The target is an RNase H family protein from Acetatifactor, possibly a single domain of it: MTVEIYIGSTLRGSAKGIGKGMYIMRARLADGRVHERMAAVEMDGATESRLALYCLRDSLARFQYSCDVRVHTECTYVAAAINSRWPEAWRENGWTTGRRSKVKDSGLWRDILWHLEDTGHTLQAVAGKHEFSFWMRANLPRLYAPRDIFGEVAGEALNPVGDRIGGHPEMCRHGED

The starting design is a 70-residue minibinder: MLKYYKLYDILEKELKDADPENPKIEKDADIDESKGIVTLRVTIDDDGKRPRTVSATYTFKEAEELLKKL

The site centers on a target strand. The binder's first strand pairs with it, making backbone hydrogen bonds from Lys27, Ala29 and Ile31 to target Met38, Glu36 and Val34, respectively. The binder's first helix rests on a hydrophobic patch that includes target Phe132 and Trp135, and a binder loop meets target Tyr144, Pro146 and Arg147. All structures and outcomes here are computed, and none has been checked by experiment. Each mutant is made from the best binder so far, called the reference, and compared with it.

What happens when lysine 27 to glycine, aspartate 28 to asparagine and aspartate 30 to glutamate are combined in the pairing strand? The mutant is predicted to be strongly deleterious. In the reference, Lys27 lies against target Met38, Asp28 hydrogen bonds to target His35 and forms a salt bridge with target Arg37, and Asp30 only grazes the target. The mutant cannot be placed reliably. A flexible glycine and a lost charge may both hurt, but their effects cannot be separated.

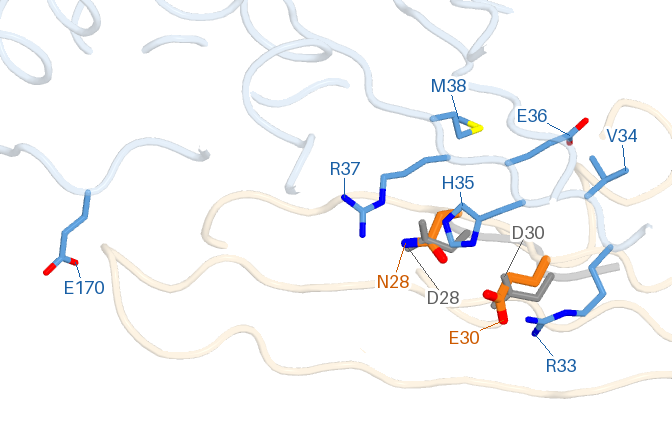
Aspartate 28 to asparagine and aspartate 30 to glutamate near target His35 and Arg37, with old side chains gray, new ones orange and target residues blue. These views use one predicted model apiece and draw its polar contacts as dashes; a bond that most other predictions lack is treated as absent in the text.

How does leucine 2 to valine, in the first helix, fare? It is computed to be favorable, and this mutant becomes the reference. Leu2 touches target Ile24, Phe132 and Trp135, whereas Val2 keeps only the aromatic pair, and the binder shifts. A shorter side chain may let it settle differently, though the contacts alone do not explain the gain.

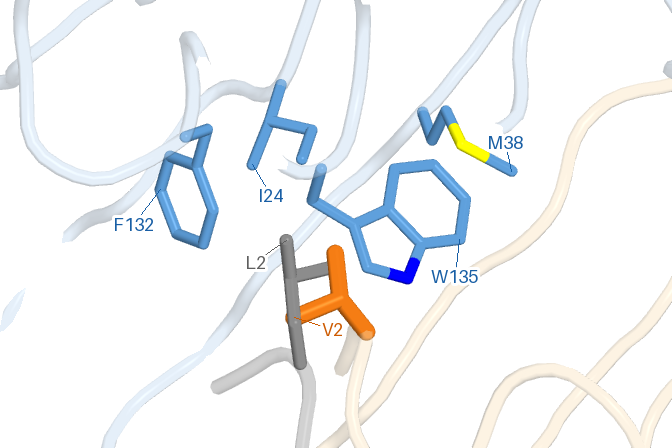
Leucine 2 to valine beside target Ile24, Phe132 and Trp135.

What does lysine 27 to tyrosine do in the pairing strand? The mutation is predicted to be neutral and is not kept. Despite a shift in pose, Tyr27 makes the same backbone hydrogen bond to target Met38 and packs against it as lysine does, suggesting that the positive charge is dispensable.

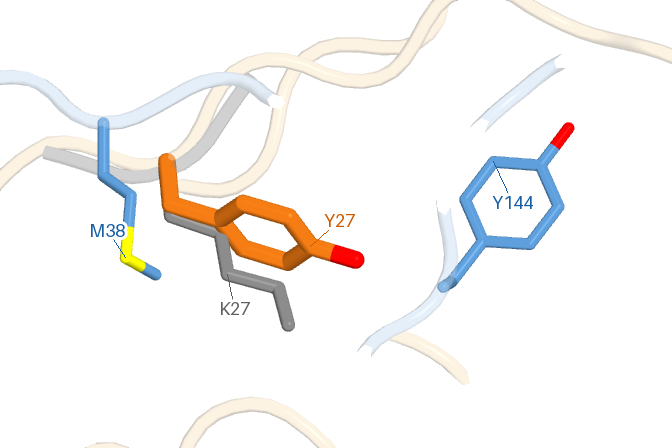
Lysine 27 to tyrosine near target Met38 and Tyr144.

And lysine 27 to arginine? This is predicted to be harmless, with no gain, so the reference stands. The binder moves, but Arg27 preserves both the bond and the packing with target Met38, as fits a position that works largely through its backbone.

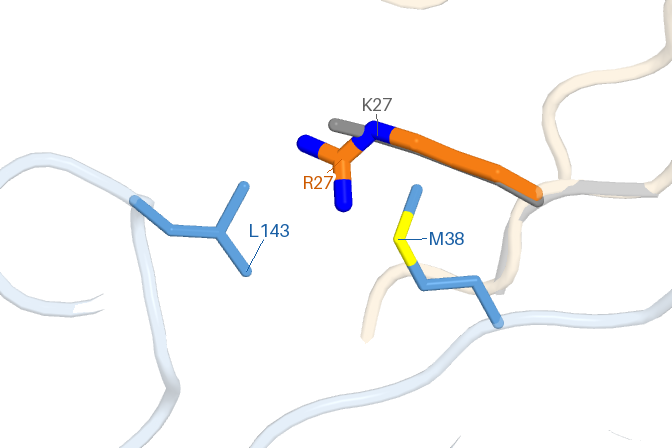
Lysine 27 to arginine near target Met38 and Leu143.

One residue along, what is the effect of aspartate 28 to histidine? It is predicted to be neutral, leaving the reference unchanged. In a shifted pose, His28 still leans on target Arg37 but gives up the salt bridge and the hydrogen bond to target His35. Those polar contacts appear not to be essential.

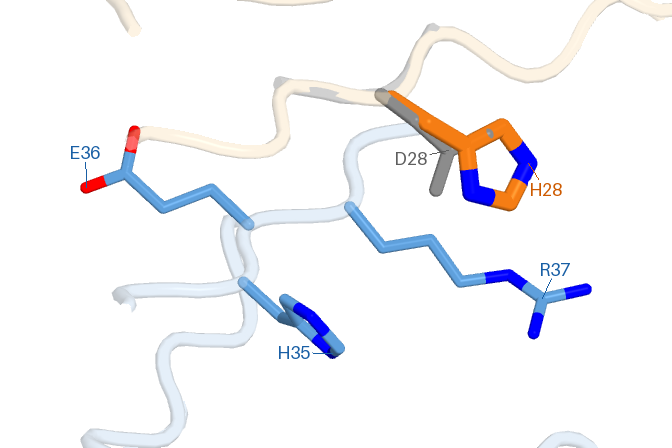
Aspartate 28 to histidine beside target His35 and Arg37.

What comes of combining valine 2 to isoleucine, lysine 27 to arginine and aspartate 45 to glutamate? Together they are computed to be neutral and are not retained. Ile2 covers target Phe132 and Trp135 as valine does, and Arg27 holds on to target Met38. In the second strand, Asp45 skims target Asn159, while Glu45 finds no lasting partner. The pose shifts, bringing binder Lys24 near the like charge of target Arg62.

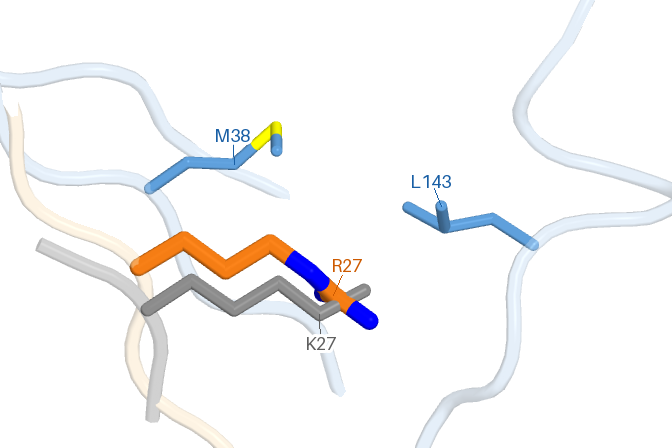
Lysine 27 to arginine with target Met38 and Leu143.

How does the design respond to aspartate 28 to arginine? The mutation is predicted to be harmful, so Asp28 stays. Arg28 still contacts target Arg37 as the binder moves, but a salt bridge gives way to neighboring positive charges. Since histidine loses that bridge without penalty, repulsion is the likelier cause.

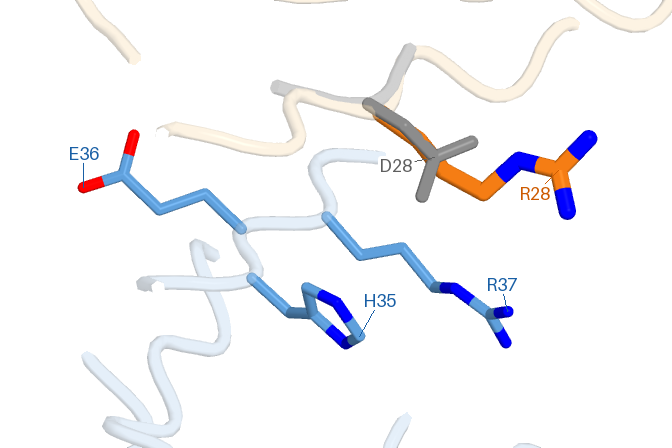
Aspartate 28 to arginine beside target His35 and Arg37.

What follows from tyrosine 5 to leucine, asparagine 22 to isoleucine and glutamate 26 to phenylalanine? This mutant is computed to be highly unfavorable and is discarded. In the helix, Leu5 keeps target Met38 and Trp135 but loses target Leu143. In the loop, Ile22 loses asparagine's hold on target Pro146 and Arg147, and Pro23 no longer rests on target Tyr144. In the strand, Phe26 trades a salt bridge with target Arg62 for packing against target Ala39, Arg62 and Pro146. The helix and loop losses may outweigh that packing in the altered pose, but no single mutation can be blamed.

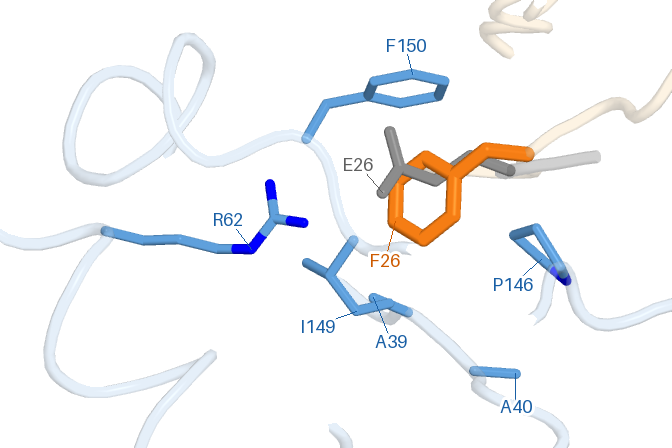
Glutamate 26 to phenylalanine near target Ala39, Arg62 and Pro146, with the old binder overlaid on the new pose.

What about aspartate 30 to proline, in the pairing strand? It is predicted to be severely deleterious. Asp30 only brushes target Val34 and His35, yet the mutant has no dependable placement. Proline restricts the backbone and lacks an amide hydrogen, so it probably distorts the strand between binder Ala29 and Ile31, both of which bond to the target.

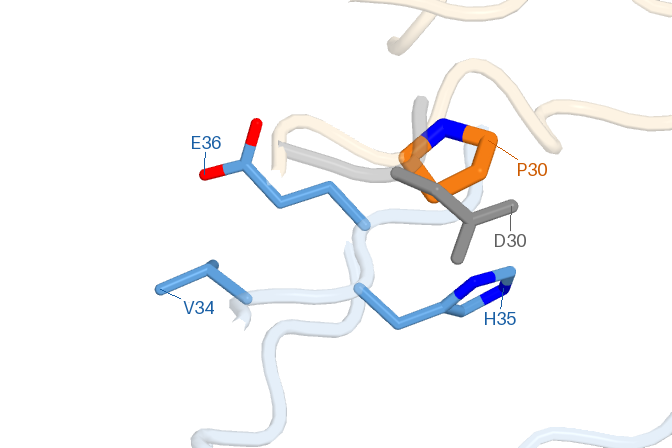
Aspartate 30 to proline, overlaid on the earlier pose, near target Val34, His35 and Glu36.

What if tyrosine 5 to phenylalanine and isoleucine 31 to methionine accompany aspartate 30 to proline? The combination is predicted to be very harmful, and the reference holds. No trustworthy complex emerges, so the fate of the bond between binder residue 31 and target Val34 is unknown. Proline alone suffices for such a loss, leaving little to learn about its companions.

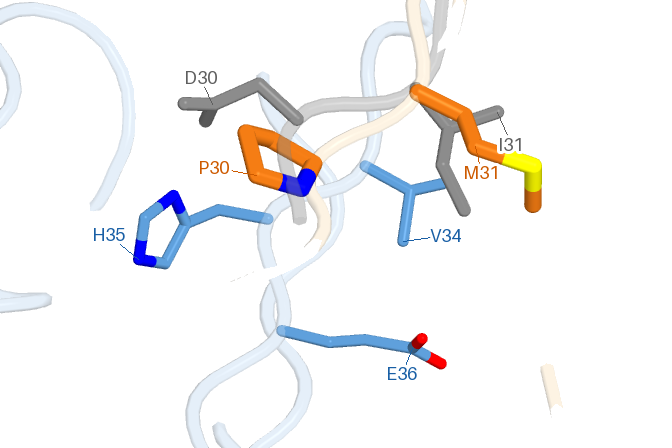
Isoleucine 31 to methionine and aspartate 30 to proline, overlaid on the earlier pose, near target Val34, His35 and Glu36.

How do tyrosine 5 to phenylalanine, proline 23 to aspartate and lysine 24 to glutamate fare together? They are predicted to be neutral and are not carried forward. Phe5 retains tyrosine's contacts with target Met38, Trp135 and Leu143. Glu24 loses lysine's faint contacts, Asp23 loses proline's packing and backbone bond with target Tyr144, and binder Asn22 releases its hold on the same target loop. Binder Pro20 takes over at Tyr144 in the shifted pose, which may compensate.

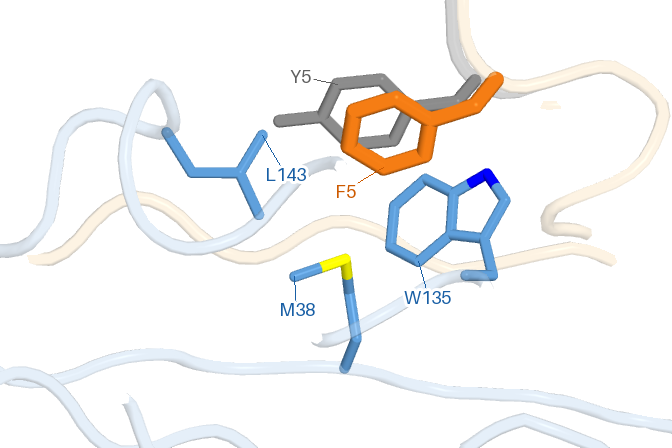
Tyrosine 5 to phenylalanine among target Met38, Trp135 and Leu143.

What is the result of glutamate 26 to isoleucine, lysine 27 to tyrosine and aspartate 45 to glutamate? The set is predicted to be beneficial, and all three mutations enter the reference. Ile26 gives up the salt bridge to target Arg62 and lies against target Arg37 and Arg62, whose long side chains offer nonpolar surface. Glu45 now bridges to that Arg62, while Tyr27 maintains the contacts with target Met38. As the pose shifts, binder Lys24 gains a salt bridge with target Asp58, although it also nears target Arg62. Added packing with a relocated charge pair may explain the gain, but no one mutation can be credited.

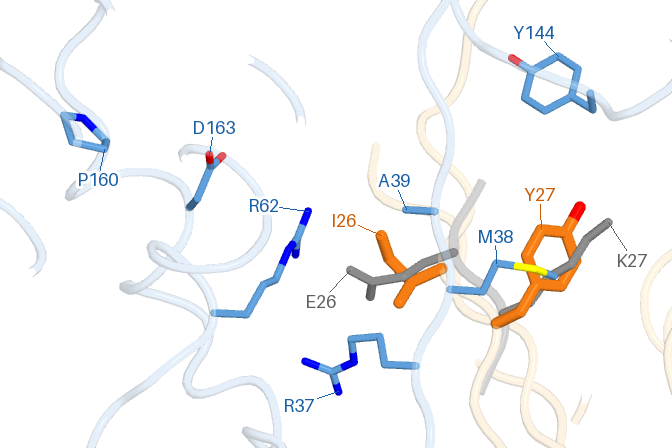
Glutamate 26 to isoleucine and lysine 27 to tyrosine near target Arg37, Met38 and Arg62.

Where do tyrosine 5 to phenylalanine, lysine 24 to phenylalanine and isoleucine 44 to leucine lead? The mutant is computed to be neutral and is set aside. Phe5 keeps the helix contacts, and second-strand residue 44 has no stable target contact in either form. Phe24 swaps the salt bridge for packing against target Ala39, Asp58, Arg62 and Pro146, perhaps an even trade. Binder Asp28 and Arg41 also reach target His168, without net benefit.

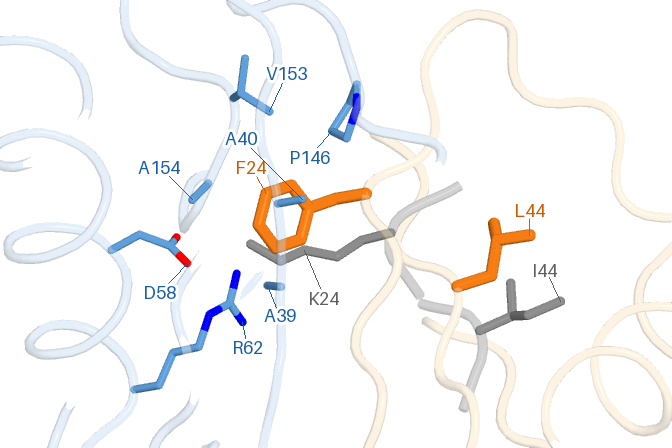
Lysine 24 to phenylalanine and isoleucine 44 to leucine with target Ala39, Asp58, Arg62 and Pro146.

What if tyrosine 5 to phenylalanine and lysine 24 to phenylalanine come with arginine 50 to proline? This is predicted to be harmless but no improvement, so the reference remains. Phe5 packs as before, and Phe24 exchanges the bridge to target Asp58 for contact with target Ala39 and Pro146. Binder residue 50 sits in a loop and engages the target neither before nor after, which may be why proline is tolerated.

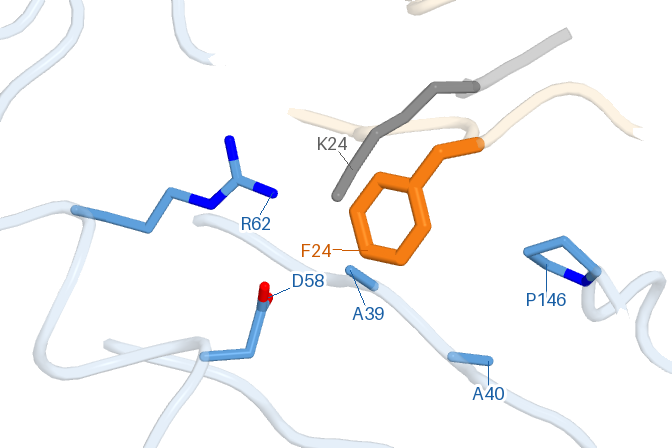
Lysine 24 to phenylalanine near target Ala39, Asp58 and Pro146.

What does asparagine 22 to lysine do in the loop before the pairing strand? It is computed to be unfavorable, and Asn22 is kept. Asparagine nestles against target Pro146 and Arg147 and hydrogen bonds to the latter's backbone. In a shifted pose, Lys22 instead contacts target Tyr144 and bonds to it through the backbone, while binder Pro23 loses its packing there. The short amide seems to fit this loop better than a long, charged chain.

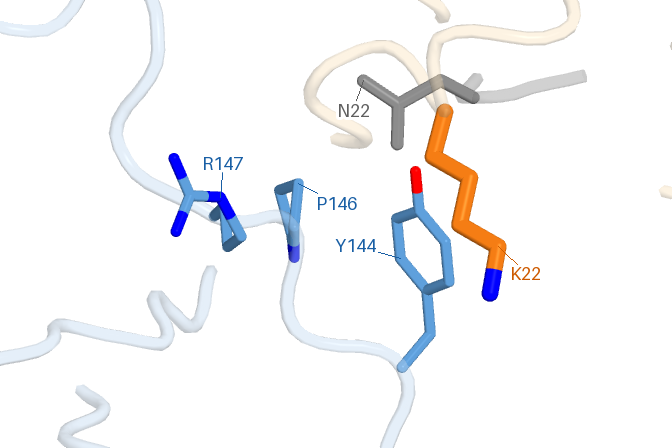
Asparagine 22 to lysine beside target Tyr144, Pro146 and Arg147.

How does a mutant with lysine 24 to glutamine, isoleucine 25 to valine and tyrosine 27 to aspartate compare? It is predicted to be neutral and is not adopted. Gln24 loses the bridge to target Asp58 and makes only glancing contacts. Val25 still meets target Tyr144, and Asp27 keeps the bond and packing with target Met38, though binder Tyr5 slips off that methionine. Preserved strand pairing may account for the tolerance.

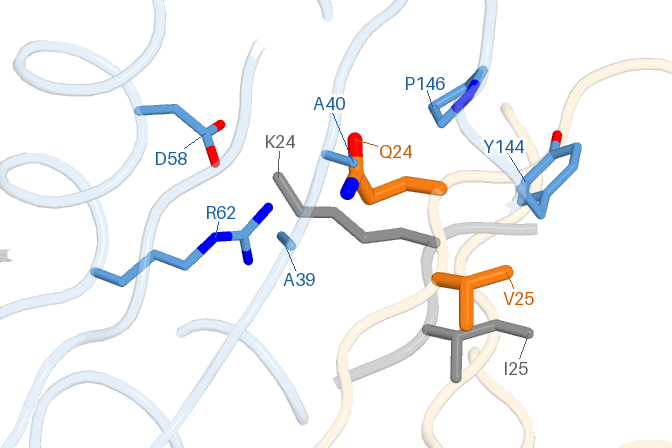
Lysine 24 to glutamine and isoleucine 25 to valine near target Asp58, Arg62 and Tyr144.

What happens with valine 2 to leucine, tyrosine 5 to phenylalanine and isoleucine 31 to serine? The effect is computed to be neutral, so the reference is unchanged. The binder shifts, Leu2 adds target Ile24 to its aromatic contacts, and Phe5 packs like tyrosine. Ser31 keeps the backbone bond to target Val34, which apparently needs no large side chain. Valine's earlier advantage over leucine is not evident in this combination.

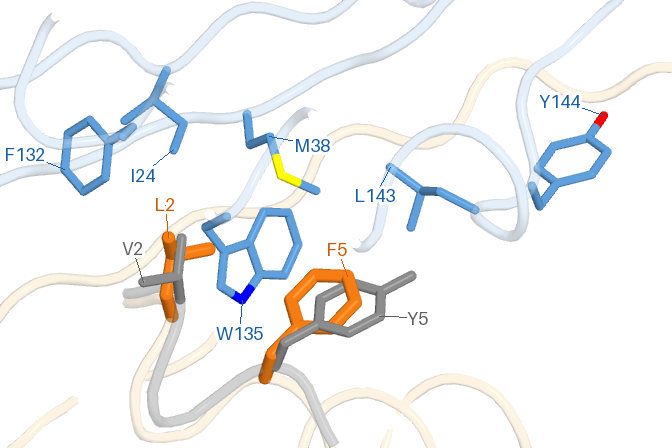
Tyrosine 5 to phenylalanine and valine 2 to leucine against target Ile24, Phe132, Trp135 and Leu143.

The best design overall carries leucine 2 to valine, glutamate 26 to isoleucine, lysine 27 to tyrosine and aspartate 45 to glutamate. Together these are predicted to be strongly beneficial relative to the start, and the interface is modelled with confidence.

Its sequence is: MVKYYKLYDILEKELKDADPENPKIIYDADIDESKGIVTLRVTIEDDGKRPRTVSATYTFKEAEELLKKL

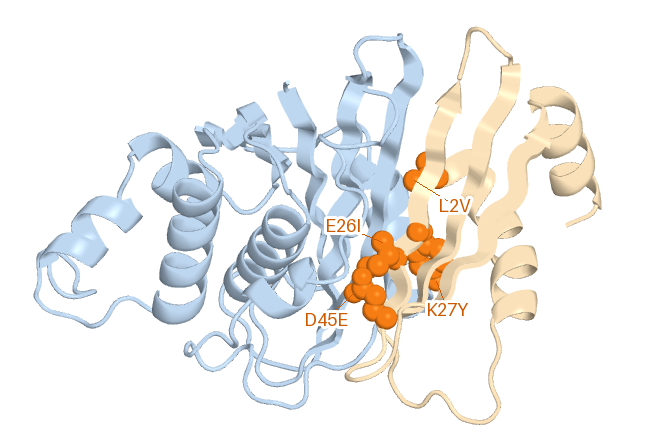
The final complex, with the target pale blue, the binder pale orange and side chains that differ from the start as orange spheres.

Against this target, the predictions favor an intact binder strand whose residues 27, 29 and 31 bond to the backbone of target Met38, Glu36 and Val34. Position 27 accepts varied side chains, as does position 24. In the helix, they favor an aliphatic residue such as valine at 2, against target Phe132 and Trp135, and tyrosine or phenylalanine at 5, reaching target Leu143. Asparagine suits position 22, beside target Pro146 and Arg147. Around target Arg62, the favored arrangement is Ile26 for packing and Glu45 for charge pairing, a gain seen together with Tyr27.

The predictions argue against proline at binder position 30, lysine at 22 and arginine at 28, where aspartate or histidine better suits target Arg37. Glycine at 27, leucine at 5, isoleucine at 22 and phenylalanine at 26 also deserve caution, although each appears only alongside other mutations.